# A Nanobody at the Surface of a Hydrogenase Chaperone

The target is an archaeal protein of the HypC/HybG/HupF family, or possibly one domain of it. These small chaperones help assemble the metal centre of [NiFe] hydrogenases. The binder is a nanobody, a single antibody domain that reads its target mainly through three loops, CDR1, CDR2 and CDR3. Both chains are numbered sequentially from their first residue.

Target sequence: MCLAYPGKVVELKNKGAVALVDYGNQQREASNVLMHAKPGQWVLVQQKVIVQTLSKKEALESLDAWSEAAKEETKES

Starting nanobody: EVQLQASGGGLVQAGGSLRLSCAASGSISFILTMAWYRQSPGKERELVAKSTPSKIIYADSVKGRFTISNDAAKNTVDLQMNSLKPEDTAVYYCNAVANLSGGSPPRFVNVWGQGTQVTVSS

This is the structural model for those sequences.
């Protein structure tokens, strides 16, 4: 699967140039200089850069799809 | 190492209630999906209730009687079972999909707990 795992912006740093992105269990910094995302927005990160914003619906549906793909890959476990 | 522990089963009369709990132990840091399945003797395992990031899904046979609820801080999911019928008698299993890496790329595990017996007498 080529799609990034969605995260939610929880904090901005460096006057908005860096975003702290929450993935549920961990938070990671990403550059925010391309998309200028705001706290509360869902985002896709590639190579530590926010490259796309998502609506809440799009993000949650993406997470559903990731969960289904994970079950398919591990169904013999 | 990740393990799920289901609890709360038992014997109950028809019309009664039980609450099942599924707790994750080990190194699960993020649960994406949790679900309850059940299996009666001679039948295939069937989905009872599933909590995904976007929605909650119930089997038609339990809709309105069972309620799934999550406690993300404790990595548990409960199944409140009301108005129980003899047809609900089964071994109930919990299942979880979790993302251990916390980002992109994700690292998923798909784990099953041992079952807990629910027996509903008429």
């Amino acid at each position: 699967m080529c799609l990034a795992y969605p995260g939610k912006v929880v904090e901005l740093k460096n006057k908005g140039a860096v975003a702290l992105v929450d993935y549920g269990n961990q938070q990671r910094e990403a550059s925010n200089v391309l998309m200028h995302a705001k706290p509360g927005q869902w985002v896709l990160v590639q190579q530590k850069v926010i490259v796309q914003t998502l609506s809440k619906k799009e993000a949650l549906e993406s997470l559903d799809a990731w969960s289904e793909a994970a079950k398919e890959e591990t169904k013999e476990s | 190492e990740v393990q799920l522990q289901a609890s709360g089963g038992g014997l109950v009369q028809a019309g009664g209630s039980l609450r099942l709990s599924c707790a994750a132990s080990g190194s699960i840091s993020f649960i994406l999906t949790m679900a309850w399945y059940r299996q009666s003797p001679g039948k295939e395992r069937e989905l009872v209730a599933k909590s995904t990031p976007s929605k909650i899904i119930y089997a038609d046979s339990v809709k309105g009687r069972f309620t799934i609820s999550n406690d993300a801080a404790k990595n548990t999911v409960d199944l409140q079972m009301n108005s129980l019928k003899p047809e609900d008698t089964a071994v109930y299993y919990c299942n979880a999909v979790a993302n251990l890496s916390g980002g992109s790329p994700p690292r998923f595990v798909n784990v099953w707990g041992q079952g807990t017996q629910v027996t509903v007498s008429s």

The site on the target combines three surfaces. One is a loop region with Y5, Y23, G24, N25 and Q26. The second is a helix running from L60 to E68, which offers greasy L60 and L63 beside acidic D64 and E68. The third is the stretch from A70 to E76, where K71 sits among several glutamates.

In the starting model, binder S29 (CDR1) hydrogen-bonds to target N25, and binder T33 to target S67. In CDR2, K50 forms a salt bridge with target E68, while T52 and S54 hydrogen-bond to target D64. In CDR3, F108 lies against target Y5, W66 and A70.

Each mutant is built on the running best and replaces it only if predicted to bind better. The structures and the outcomes are all computed, not measured, so experiments could disagree with any of them.

## 1. T52→Y

This mutant carries one CDR2 mutation, T52→Y. What it does to binding, by prediction, is weaken it, and the starting design stays the running best. Binder T52 hydrogen-bonds to target D64. With Y52 the model gives no placement reliable enough to read new contacts from. Tyrosine is much larger than threonine, so crowding beside D64 is a likely reason.

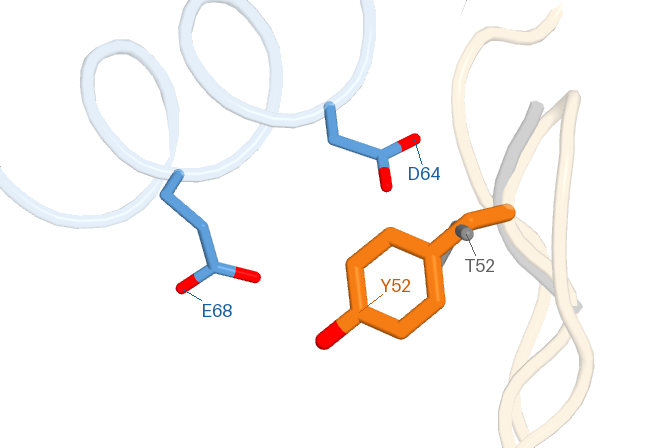
The T52→Y mutation laid onto the earlier pose, with the old side chain gray, the new one orange, and target residues D64 and E68 blue. Each close-up shows one of several predicted models, with close polar atoms joined by dashes; the text follows the consensus of the predictions, so the two can differ.

## 2. F30→H, S101→A, F108→D

This mutant changes CDR1 at F30→H and CDR3 at S101→A and F108→D. For binding to the target, the trio is predicted to be beneficial, and it becomes the running best. H30 keeps F30's place against target G24, and A101 keeps only a faint contact with target N25. F108 loses its contacts with target W66 and A70, but D108 gains a hydrogen bond to target Y5. The whole pose shifts, and binder K50 no longer sits near the like-charged target K71. The polar bond to Y5 may contribute, but the three mutations cannot be separated.

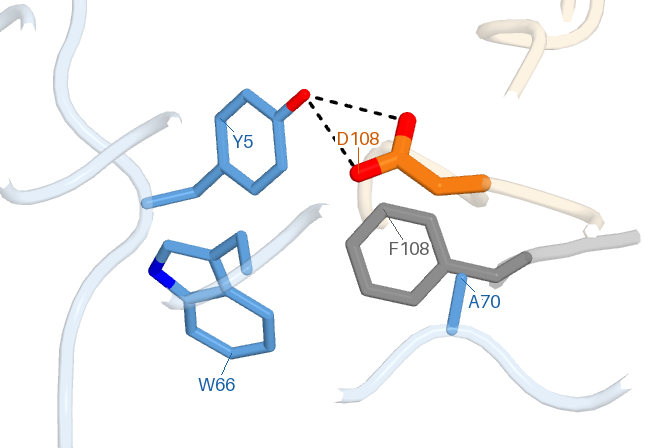
The F108→D mutation beside target residues Y5, W66 and A70.

## 3. H30→K, P53→G, V109→Q

Here H30→K falls in CDR1, P53→G in CDR2 and V109→Q in CDR3. Binding verdict for the three together: much worse, according to the model, so the running best stands. Before the change, binder H30 rests on target G24, P53 on target L60, L63 and D64, and V109 on target E73. None of the replacements has a dependable modelled position. Glycine has no side chain to cover L60 and L63, which may be part of the loss, though the mutant does not isolate it.

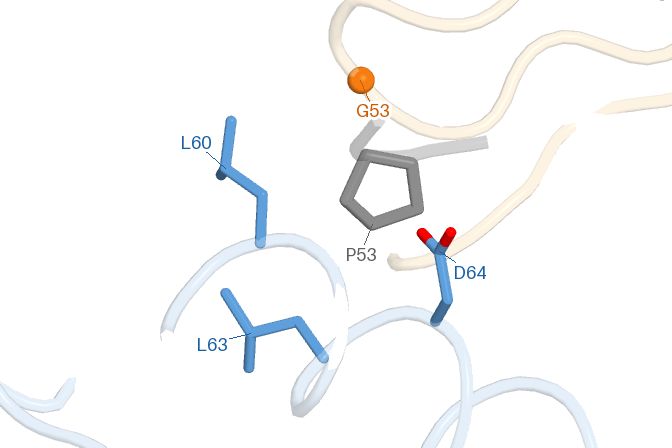
The P53→G mutation laid onto the earlier pose, beside target residues L60, L63 and D64.

## 4. P53→S

The single mutation P53→S tests the same CDR2 position alone. Bottom line on P53→S: far poorer binding is predicted, and the mutant is set aside. Binder P53 covers target L60, L63 and D64, and the model cannot place S53 with any certainty. Serine is smaller and more polar than proline, so it probably suits the two leucines less well.

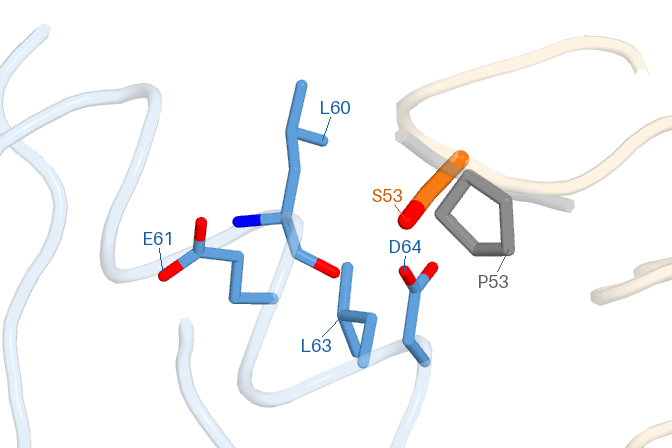
The P53→S mutation laid onto the earlier pose, beside target residues L60, E61, L63 and D64.

## 5. T33→G, G103→L, D108→Y

This mutant joins T33→G in CDR1 to G103→L and D108→Y in CDR3. What the set does to binding, the model says, is weaken it severely, so the running best is kept. Binder T33 hydrogen-bonds to target S67, the backbone of G103 bonds to target N25 and Q26, and D108 bonds to target Y5. The new side chains have no trustworthy placement. Glycine at 33 cannot supply the side-chain hydrogen bond, but the blame cannot be divided among the three.

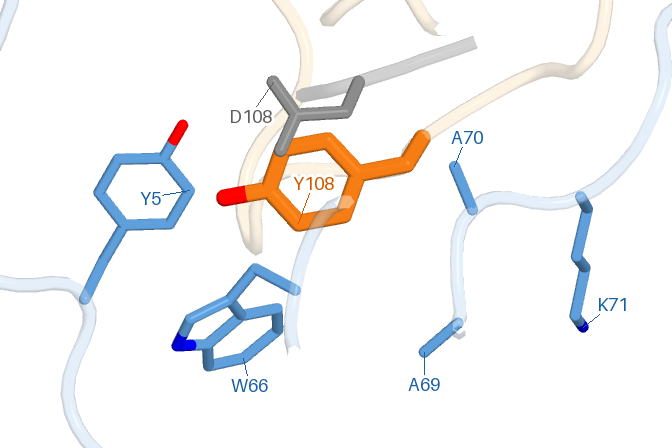
The D108→Y mutation laid onto the earlier pose, beside target residues Y5, W66, A69, A70 and K71.

## 6. N99→L, P106→L, N110→D

All three mutations, N99→L, P106→L and N110→D, lie in CDR3. For binding to the target, the combination is predicted to be harmful, and the running best does not change. L99 settles more firmly than N99 against target Y5, G24 and N25, while L106 gives up P106's contact with N25. D110 gains a salt bridge with target K71 but loses the backbone pairing that N110 makes with K71 and E73. Hydrogen bonds from binder S29 and G102 to the G24–N25 loop also disappear. The new charge pair perhaps does not repay these losses.

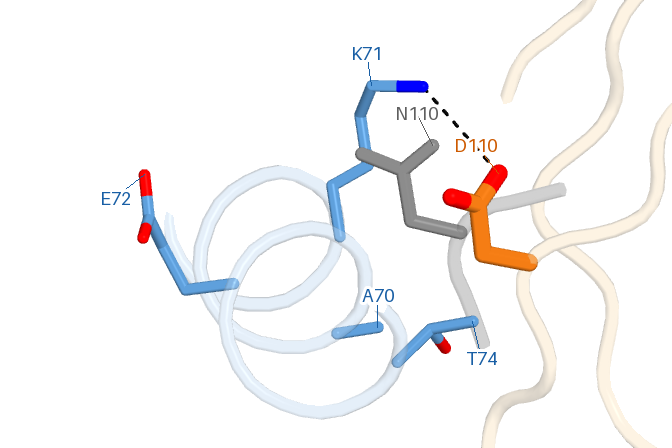
The N110→D mutation beside target residues A70, K71, E72 and T74.

## 7. H30→F, A101→P, D108→F

This mutant places H30→F in CDR1 and A101→P and D108→F in CDR3, restoring the starting phenylalanines at 30 and 108. Binding verdict for the set: worsened, as modelled, and the running best carries on. F30 touches target G24 and N25, whereas P101 has no lasting contact. F108 regains target A70 but gives up D108's hydrogen bond to target Y5. Binder K50 is again close to the like-charged target K71, a plausible part of the cost.

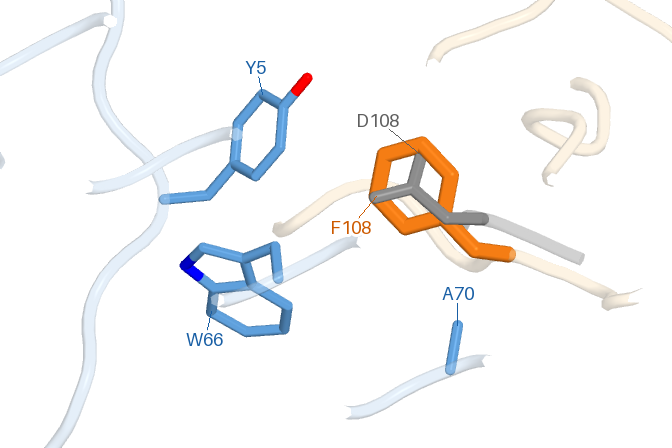
The D108→F mutation beside target residues Y5, W66 and A70.

## 8. S54→G, G103→L, R107→Y

S54→G lies in CDR2, while G103→L and R107→Y lie in CDR3. Bottom line on the three: much poorer binding is expected, and the mutant is dropped. Binder S54 sits against target L60 and bonds to target D64 through both side chain and backbone. R107 makes only slight contact with target E73. No replacement is placed with confidence. G54 lacks the side chain for one of those D64 bonds, a possible contributor that this mutant cannot isolate.

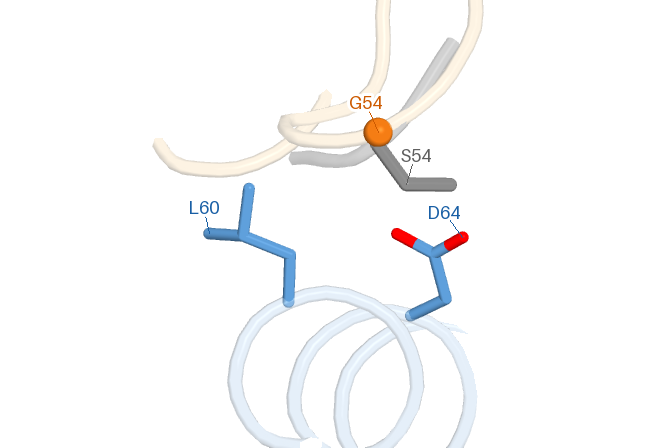
The S54→G mutation laid onto the earlier pose, beside target residues L60 and D64.

## 9. N110→K

A single CDR3 mutation, N110→K, is made here. What it does to binding is predicted to be a large weakening, leaving the running best in place. Binder N110 lies against target A70 and E72, and its backbone pairs with target K71 and E73. K110 has no reliable modelled position. It would bring a positive charge close to target K71, so repulsion is a reasonable suspicion.

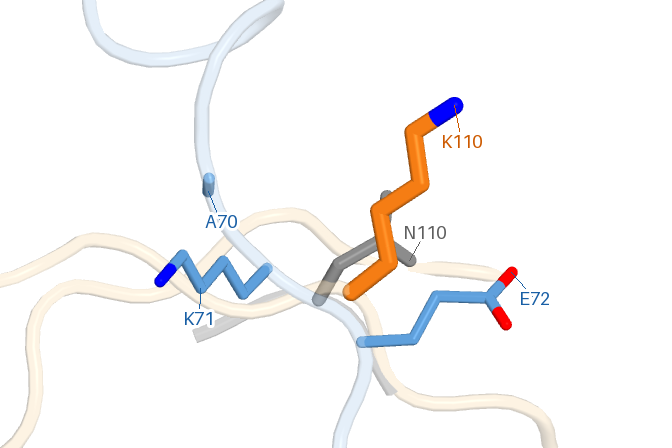
The N110→K mutation laid onto the earlier pose, beside target residues A70, K71 and E72.

## 10. G103→N, D108→W, N110→Q

Three CDR3 positions change: G103→N, D108→W and N110→Q. For binding to the target, the combination is predicted to be very harmful, and the running best survives. The mutant puts at risk G103's backbone bonds to target N25 and Q26, D108's bond to target Y5, and N110's pairing with target K71 and E73. The new residues cannot be placed securely. Tryptophan is far bulkier than aspartate, which may matter, but no single mutation can be held responsible.

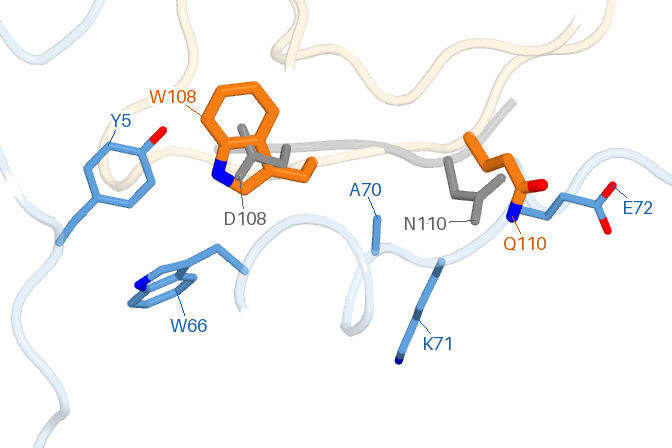
The N110→Q and D108→W mutations beside target residues Y5, W66, A70, K71 and E72.

## 11. P105→R

This mutant has one CDR3 mutation, P105→R. Binding verdict on P105→R: much worse, in the model's estimate, so it is not carried forward. Binder P105 only brushes target Q26, and R105 has no clear position. The contacts do not explain so large a loss.

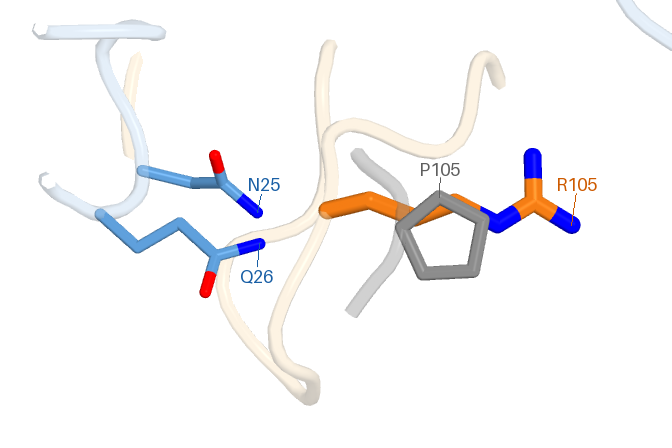
The P105→R mutation laid onto the earlier pose, beside target residues N25 and Q26.

## 12. N110→Y

Position 110 is changed alone again, this time as N110→Y. Bottom line on N110→Y: poorer binding is predicted, and the running best remains. The mutation replaces the residue that touches target A70 and E72 and pairs with K71 and E73, and Y110 itself is not placed dependably. Tyrosine's bulk may fit poorly here.

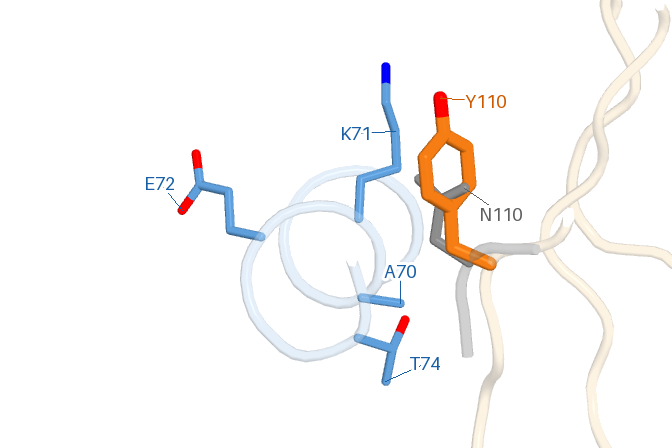
The N110→Y mutation beside target residues A70, K71, E72 and T74.

## 13. S29→T, G102→F, P106→R

S29→T is in CDR1, and G102→F and P106→R are in CDR3. What the three do to binding, by prediction, is weaken it greatly, and the running best is retained. Binder S29 and the backbone of G102 hydrogen-bond to the target's G24–N25 loop, while P106 rests on target Y5, Y23 and N25. The replacements have no reliable positions. Phenylalanine is much larger than glycine and could crowd the loop, although the mutations came together.

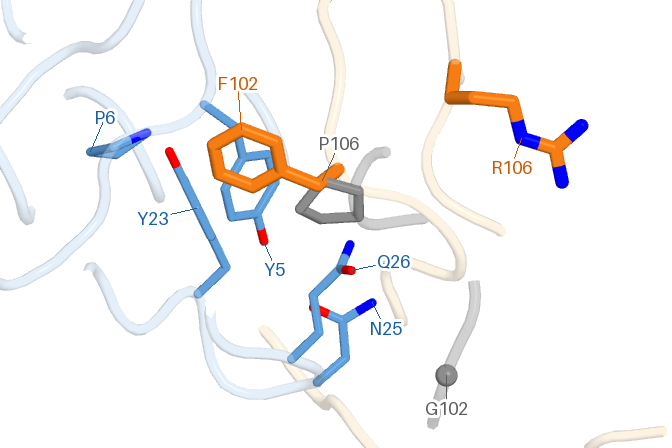
The P106→R and G102→F mutations laid onto the earlier pose, beside target residues Y5, P6, Y23, N25 and Q26.

## 14. N99→L, S104→G, N110→Q

This CDR3 mutant combines N99→L, S104→G and N110→Q. For binding to the target, the set is predicted to be beneficial, and it becomes the new running best. L99 gains firmer contact with target G24 and N25. S104 loses its hydrogen bond to target R28, but the backbone of G104 now bonds to target N25 and Q26, taking over from G103. Q110 keeps N110's backbone pairing with target K71 and E73. L99's larger greasy surface may help, but the gain belongs to the set.

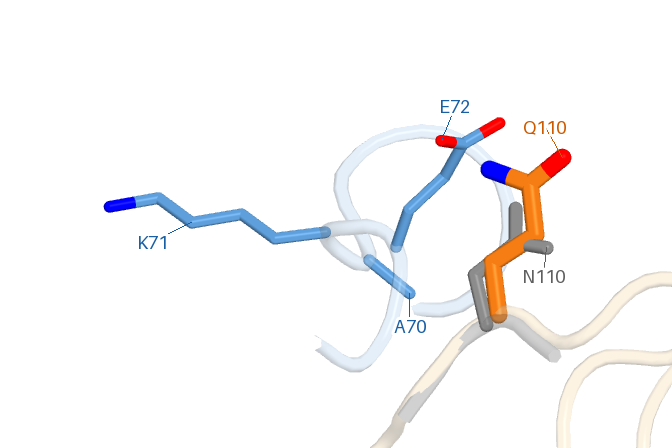
The N110→Q mutation beside target residues A70, K71 and E72.

## 15. L32→G

The single mutation L32→G is in CDR1. Binding verdict on L32→G: far worse, as computed, and the running best is unchanged. Binder L32 makes light contact with target Y5, L63 and S67, and G32 cannot be placed reliably. Losing a greasy side chain near L63 probably hurts, though such light contacts hardly account for the size of the drop.

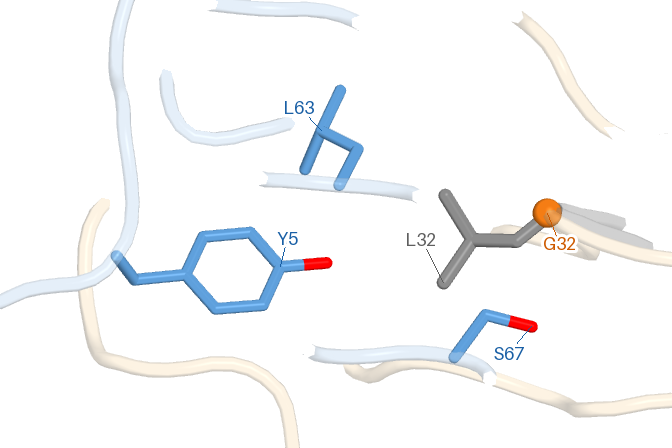
The L32→G mutation laid onto the earlier pose, beside target residues Y5, L63 and S67.

## 16. P53→A, L99→F, P106→S

This mutant pairs P53→A in CDR2 with L99→F and P106→S in CDR3. Bottom line on the trio: much poorer binding is predicted, and the running best holds. Binder P53 covers target L60, L63 and D64, L99 touches G24 and N25, and P106 touches Y5 and Y23. None of the new residues has a settled position. Alanine and serine are both smaller than proline, so lost coverage is a fair guess, with no way to apportion it.

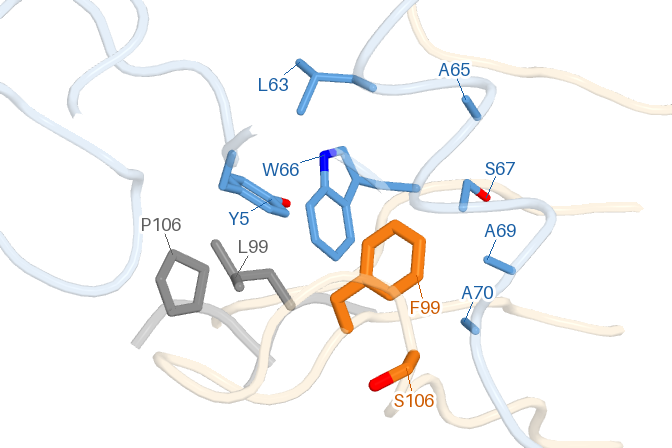
The L99→F and P106→S mutations laid onto the earlier pose, beside target residues Y5, L63, A65, W66, S67, A69 and A70.

## 17. H30→R

One CDR1 mutation, H30→R, is made. What it does to binding is strengthen it, the model predicts, and it becomes the running best. H30 only grazes target G24, whereas R30 lightly touches target Y5, Y23, G24 and L63. Binder S29 loses its hydrogen bond to the backbone of G24. Arginine's longer side chain, able to reach more neighbours, may outweigh that loss.

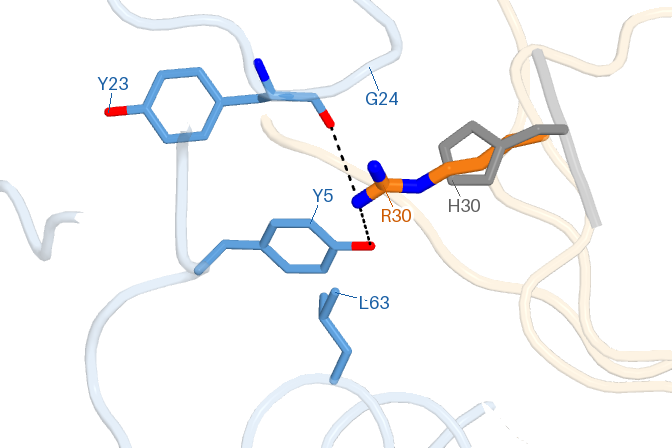
The H30→R mutation beside target residues Y5, Y23, G24 and L63.

## The best design

The H30→R mutant is the overall best, predicted to bind far better than the start, though its modelled interface is only moderately certain. It differs from the start by F30→R, N99→L, S101→A, S104→G, F108→D and N110→Q.

Final nanobody: EVQLQASGGGLVQAGGSLRLSCAASGSISRILTMAWYRQSPGKERELVAKSTPSKIIYADSVKGRFTISNDAAKNTVDLQMNSLKPEDTAVYYCNAVALLAGGGPPRDVQVWGQGTQVTVSS

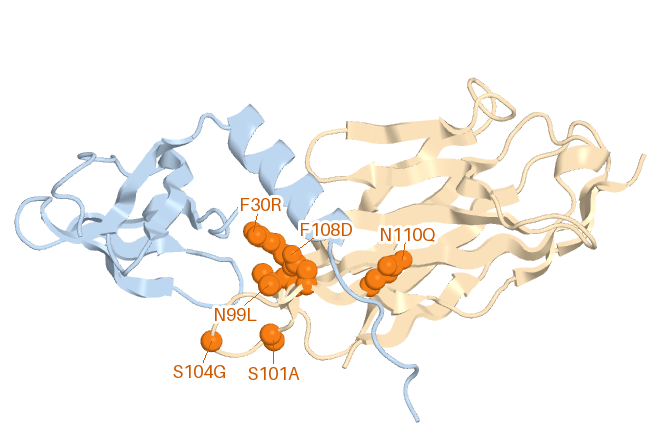
The whole final complex, with the target pale blue, the binder pale orange, and side chains that differ from the start shown as orange spheres.

## What this target wants from a binder

The predictions favor a compact CDR2 against the target's helix. P53 is the clearest case: serine alone is predicted to be much worse, and glycine and alanine also appear only in losing sets. T52 is best left small and polar beside target D64. S54 seems worth keeping for the same acid, though it was never tested alone. K50's salt bridge with target E68 is present throughout the best models but was never mutated.

In CDR1, a greasy L32 is strongly favored over glycine, and a long arginine at 30 over histidine. T33, bonded to target S67, was changed only in company.

In CDR3, glycines at 102 and 103 look safest near target N25 and Q26, as larger replacements appear only in losing sets. Leucine at 99 and glycine at 104 belong to a winning set, but their separate worth is unknown. Aspartate at 108, bonded to target Y5, is favored over aromatic residues, again without an isolated test. At 110, a neutral polar side chain that keeps the backbone pairing suits the stretch around target K71, while lysine and tyrosine are each predicted to hurt. P105 should stay, for reasons the contacts do not reveal, and P106 is prudent to keep.